# A nanobody against a Leptospiraceae STAS domain

Let's begin with a serine. It sits in a helix of our target, a STAS domain-containing protein from Leptospiraceae, and the CDR2 and CDR3 loops of our binder both reach it with hydrogen bonds. The binder is a nanobody, a single antibody domain of 126 residues.

Here is the target: MEIKDLDYNIQYDEATKTVKFTGSIRLQNLPAYEPIKLFLRDVAKLCQGALLTMDFRELQFVNSSGITTLSMFIIDSRKSATYQIKIKGSLNVSWQSKSLSNFKKLWDQVVLEIS

And here is the starting design: EVQLLESGGGLVQPGGSLRLSCAASGFYFRIFAMSWVRQAPGKGPEWVSGIGNLDGSTYYADSVQGRFTISRDNSKNTLYLQMNSLRAEDTAVYYCARVDMDYDDSSRFHFTIDSRGQGTLVTVSS

Every structure and binding outcome here comes from computational prediction, and none is measured. Numbering runs sequentially along each chain, with no antibody numbering scheme.

Our serine is target S64. Around it, the target offers nonpolar side chains such as I67, M72 and I75, and positive charges at R26, K98 and K105. Each mutant is built on the running best and compared with it, beginning with the starting design.

## CDR2 and its neighboring loops at the S64 helix

We start with N53G+Y103F, whose affinity for the target is estimated to be far lower than that of the running best. Binder N53, in CDR2, hydrogen-bonds to target T68 and the S64 backbone while resting against I67. Binder Y103, in CDR3, leans on S64. Glycine removes the amide and phenylalanine removes a hydroxyl, and the mutant has no reliable placement on the target. We can't divide the blame from this pair alone.

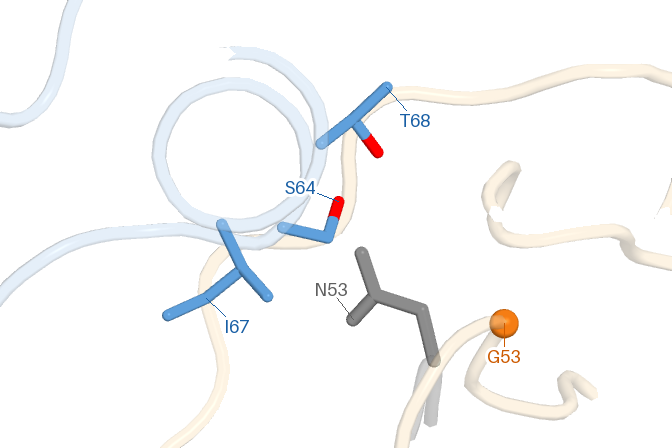
Binder N53G beside target S64, I67 and T68, with the old side chain in gray, the new in orange and target residues in blue. In every panel, a dashed line is a polar contact in that particular model; the text goes by what most predictions agree on, which may be fewer bonds.

Consider N53T. Relative to the running best, predicted affinity drops sharply, and no trustworthy complex emerges. Threonine can form hydrogen bonds, but it is shorter than asparagine and branches near the backbone, so it probably cannot bridge target S64 and T68.

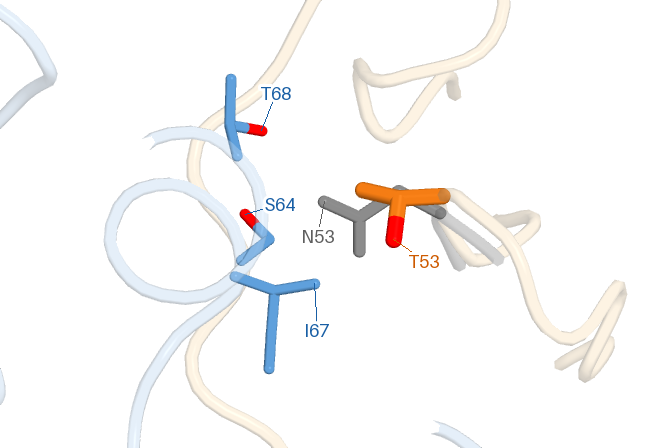
Binder N53T with target S64, I67 and T68.

Next comes F32P+D104G, which is predicted to bind much less tightly than the running best. Binder F32, in CDR1, lays its ring against target L30, T68 and M72, whereas D104, in CDR3, only grazes target F61. The mutant's position is uncertain. Losing the ring is a plausible cause, though proline and glycine could each disturb a loop.

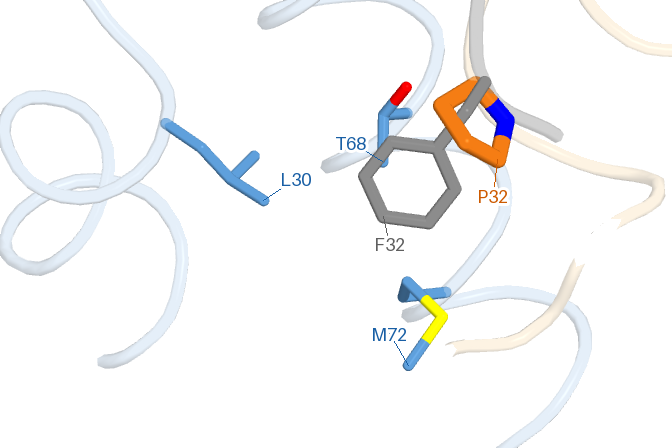
Binder F32P with target L30, T68 and M72.

N53D, placed in the running best, shifts computed binding very unfavorably, leaving no dependable pose. Aspartate has nearly the shape of asparagine, but it is charged and lacks the amide's hydrogen-bond donor. Together with the threonine result, this suggests that target S64 and T68 need a neutral donor with asparagine's reach.

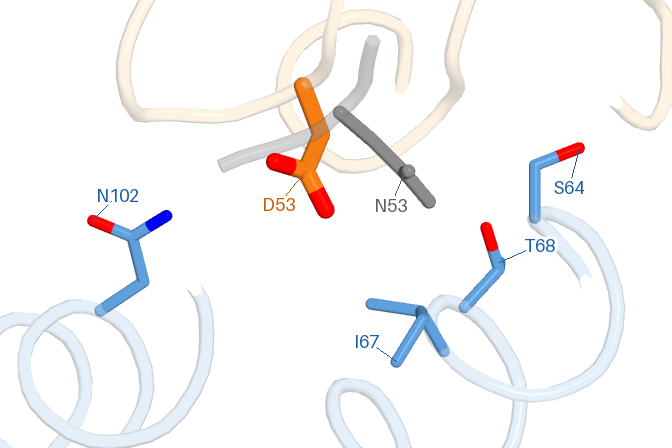
Binder N53D with target S64, I67, T68 and N102.

The predicted affinity conferred by L54I trails that of the running best. Binder L54, in CDR2, touches target I67 and F103, and its backbone hydrogen-bonds to target N102. Isoleucine keeps the I67 contact and that bond but loses target F103. Simply moving a branch point seems enough to loosen the fit.

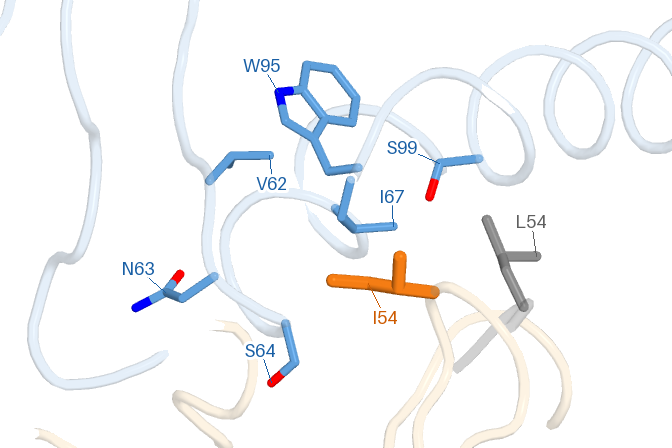
Binder L54I near target S64, I67, W95 and S99, with the old binder laid onto the new pose.

With N53G+M101S, we get a far weaker predicted binder than the running best, and no convincing complex. Binder M101, in CDR3, holds target S64 through backbone hydrogen bonds, which serine could in principle keep. Losing the N53 amide may be explanation enough, so this mutant tells us little about serine.

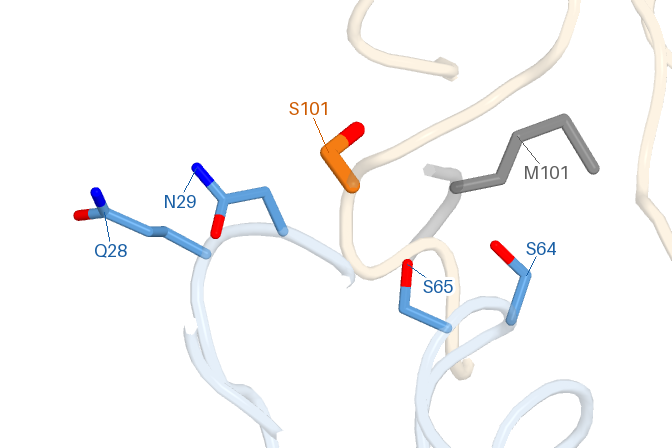
Binder M101S near target Q28, N29, S64 and S65, with the mutant laid onto the earlier design's pose.

## Between the target's lysines and the S64 helix

For S57T+Y103F, affinity is estimated to be higher than that of the running best, and both replacements carry forward. In CDR2, binder S57 has no lasting contact, and threonine just brushes target K98. In CDR3, phenylalanine gives up the tyrosine's contact with target S64.

The larger changes lie elsewhere. Binder D55 trades its packing against target K98 for a hydrogen bond from its own backbone to that lysine, and gains a salt bridge with target K105. Binder L54 loses its I67 contact and its bond to N102. CDR2 may be settling into a better polar arrangement, but we can't credit either replacement alone.

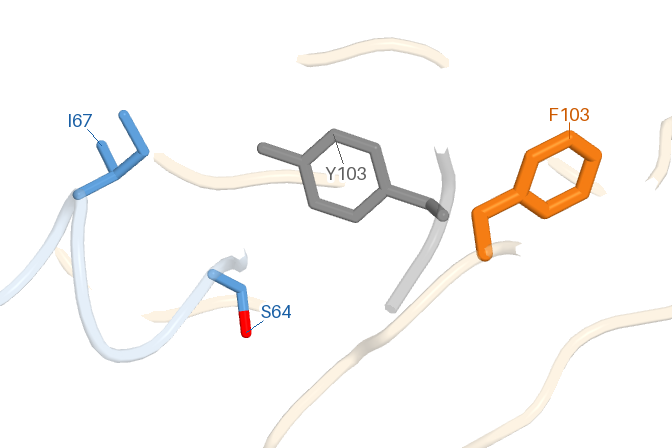
Binder Y103F with target S64 and I67.

Now consider F32V+V99T. Modelled affinity falls far below that of the running best, with no reliable pose. Valine is nonpolar but probably too small to cover target L30, T68 and M72 as binder F32 does. Binder V99, in CDR3, only skims target S64, although a polar threonine there could also contribute to the loss.

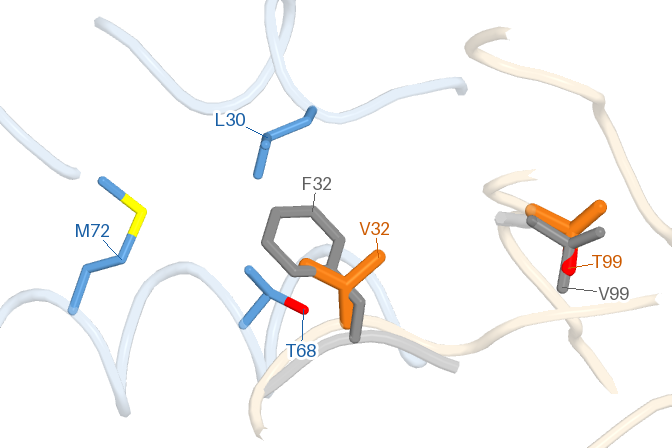
Binder F32V+V99T with target L30, T68 and M72.

Then there is M101T, predicted to bind much less tightly than the running best. The methionine's hydrogen bonds to target S64 come from its backbone, so they don't directly explain why this mutant lacks a credible pose. Perhaps the side chain supports the shape of CDR3, and a short, branched threonine moves that backbone out of line.

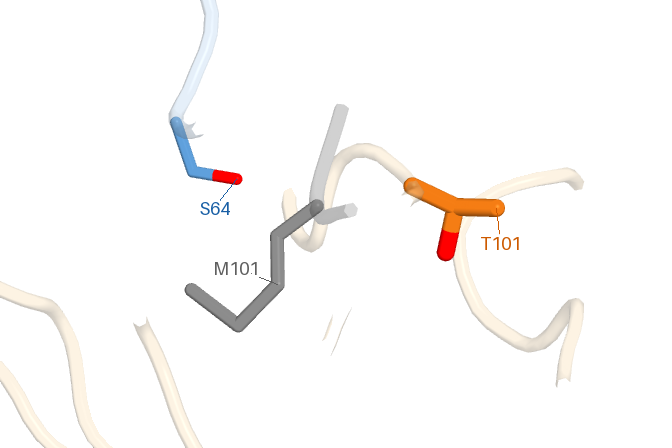
Binder M101T beside target S64, with the mutant laid onto the earlier design's pose.

Putting G56Q into the running best shifts predicted binding unfavorably. Binder G56, in CDR2, lightly touches target K98, while glutamine finds no stable partner. Next door, D55 loses its backbone bond to K98 and its salt bridge with K105. It returns to resting against K98, and binder L54 regains target F103, apparently without making up the difference. Glycine's flexibility may help the loop aim D55.

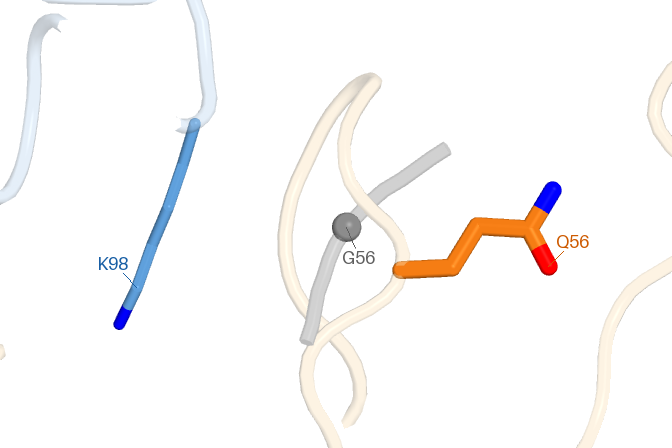
Binder G56Q with target K98.

## CDR3 beside target S65

The affinity computed for D100N exceeds that of the running best, so this mutant takes its place. Binder D100 lies against target N29 and S65 and hydrogen-bonds to S65. Asparagine gives up N29 but keeps the S65 contacts, adding hydrogen bonds to S64 and to the backbones of target L27, Q28 and S65.

Why might that help? Backbone carbonyls need a donor, which an amide supplies and a charged carboxylate cannot. With little change in size, asparagine likely suits this polar corner better.

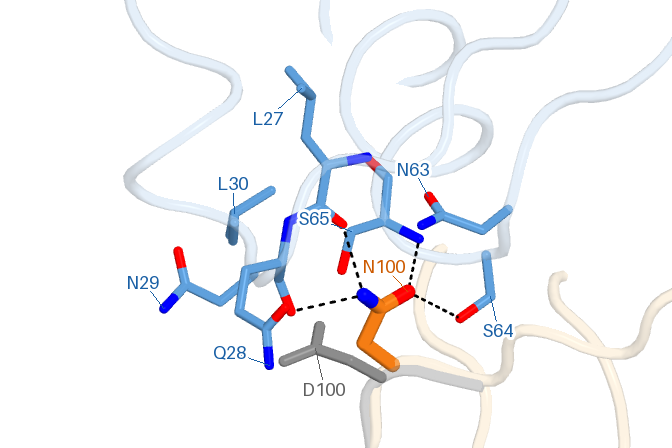
Binder D100N with target L27, Q28, N29, S64 and S65.

## CDR1 on the nonpolar patch

With Y28I+I113V, we get a stronger predicted binder than the running best, and we carry both forward. Binder position 28, in CDR1, rests on target I75 as either tyrosine or isoleucine. Position 113, in CDR3, has no persistent target contact before or after. The contacts don't explain the gain, and neither replacement is tested alone.

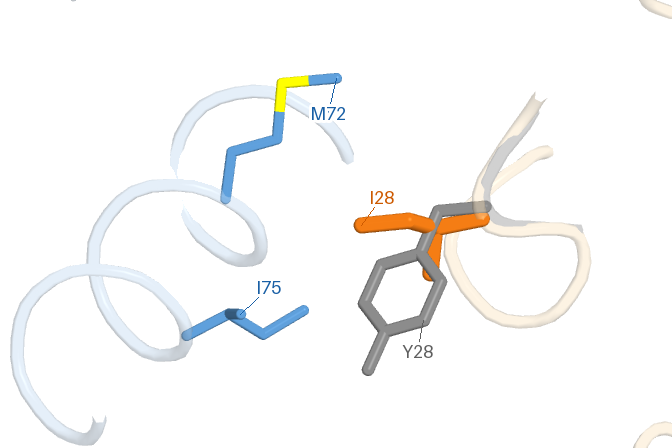
Binder Y28I with target M72 and I75.

For I28T+I31R, affinity is estimated to be far lower than that of the running best, and the complex can't be placed with confidence. Binder I31 nestles among target T68, S71, M72, I75 and L106, with its backbone bonded to T68. Arginine brings bulk and charge to this largely nonpolar surface, while threonine at 28 offers I75 less hydrocarbon. Either could be costly.

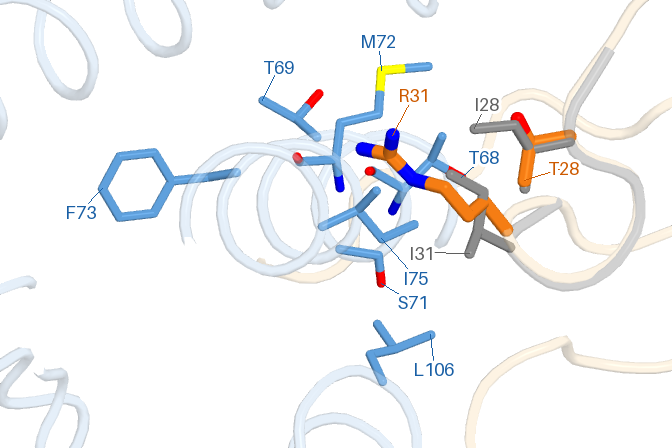
Binder I28T+I31R near target T68, S71, M72, I75 and L106, with the mutant laid onto the earlier design's pose.

## Around target R26 and K105

Consider D102G. Against the running best, expected affinity is greatly lowered, with no dependable pose. Binder D102, in CDR3, forms a salt bridge with target R26 and fits against R26, F61 and N63. Glycine has no side chain for any of that, and may also slacken the loop.

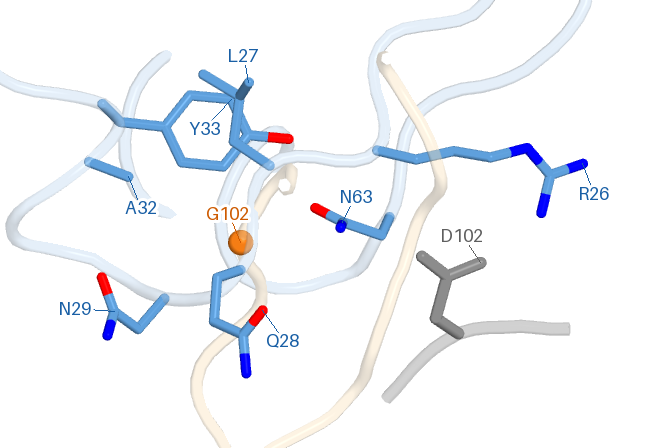
Binder D102G near target R26, L27, Q28 and N63, with the mutant laid onto the earlier design's pose.

At the same position, D102K is predicted to bind far less tightly than the running best, again without a reliable complex. Lysine would bring a positive charge toward target R26. Since removing and reversing the charge both do badly, the salt bridge probably matters.

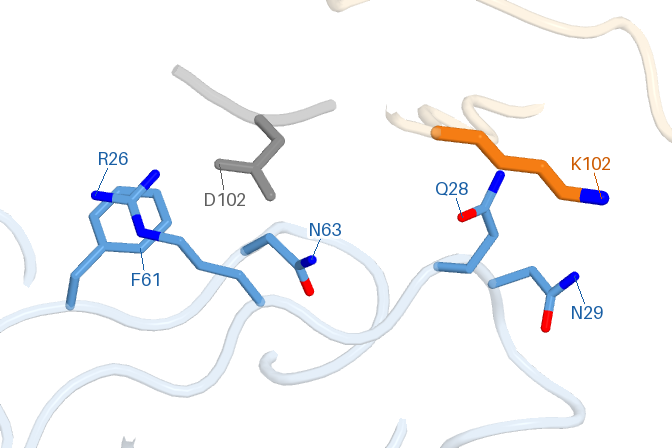
Binder D102K near target R26, F61 and N63, with the mutant laid onto the earlier design's pose.

Back in CDR2, placing D55H in the running best shifts modelled binding unfavorably. Histidine touches target K105 and hydrogen-bonds to it, but the salt bridge and the backbone bond to K98 disappear. Farther off, binder F103 picks up target S64, while D102 loses its packing against R26 and N63. A mostly neutral ring seems a poorer partner for lysine than a carboxylate.

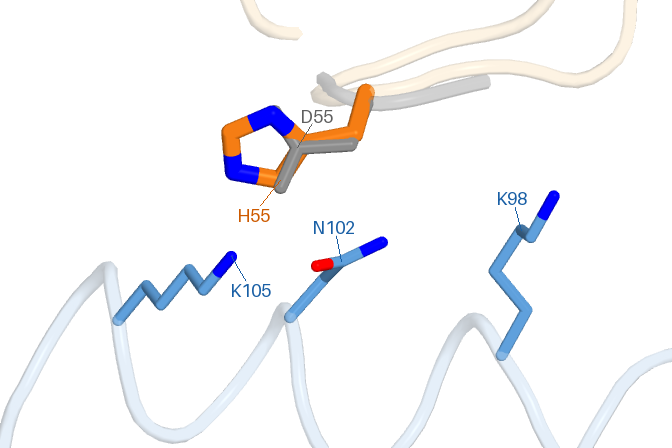
Binder D55H with target K98, N102 and K105.

The predicted affinity of D55Q+F103W trails that of the running best. Glutamine keeps the backbone bond to target K98 but loses the K105 salt bridge. Binder F103 only grazes target R26 and F61, whereas tryptophan lies against F61 and bonds to R26 through its own backbone. These gains may fail to repay the lost charge pair, though we can't separate the two effects.

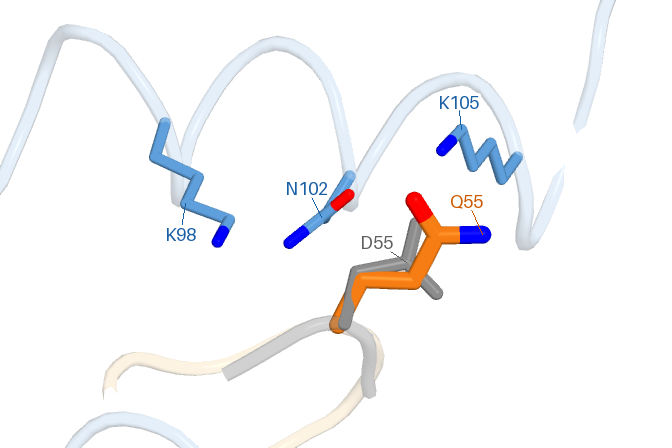
Binder D55Q with target K98, N102 and K105.

With D55S+F103P, we get a much weaker predicted binder than the running best, and no trustworthy placement. Serine cannot form the salt bridge with target K105. Proline replaces a ring that has little contact, but it constrains the backbone right beside binder D102, so a distorted CDR3 may add to the damage.

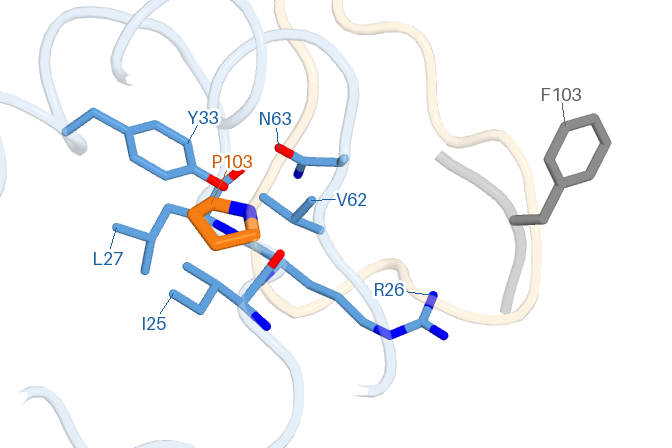
Binder F103P near target R26, L27, V62 and N63, with the mutant laid onto the earlier design's pose.

## The whole interface

The overall best design carries Y28I+S57T+D100N+Y103F+I113V. It is predicted to bind far better than the starting design, and its interface is modelled with confidence.

Here is its sequence: EVQLLESGGGLVQPGGSLRLSCAASGFIFRIFAMSWVRQAPGKGPEWVSGIGNLDGTTYYADSVQGRFTISRDNSKNTLYLQMNSLRAEDTAVYYCARVNMDFDDSSRFHFTVDSRGQGTLVTVSS

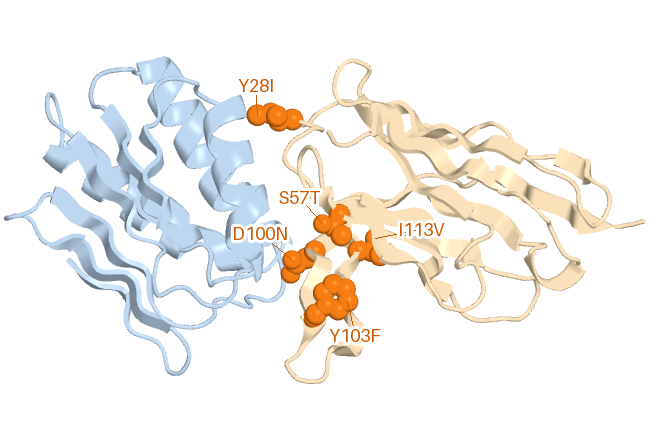
The final complex, with the target in pale blue, the binder in pale orange and side chains that differ from the start as orange spheres.

So what does this target want from a binder? Around target S64 and S65, the predictions favor neutral amides that can donate hydrogen bonds: asparagine beats aspartate at both binder 53 and 100. They also favor methionine at 101, whose backbone holds S64.

On the nonpolar patch, they favor keeping binder I31 and F32, with I28 against target I75, although that evidence comes from paired replacements. Opposite the positive charges, they favor aspartates, with binder D102 facing target R26 and binder D55 facing target K105. On either side of D55, leucine at 54 and glycine at 56 fare better than the alternatives tried.

The predictions discourage removing those negative charges, shrinking or charging the nonpolar CDR1 side chains, and putting threonine at 53 or 101. They favor side chains that match their patch of the target in reach, charge and hydrogen bonding together.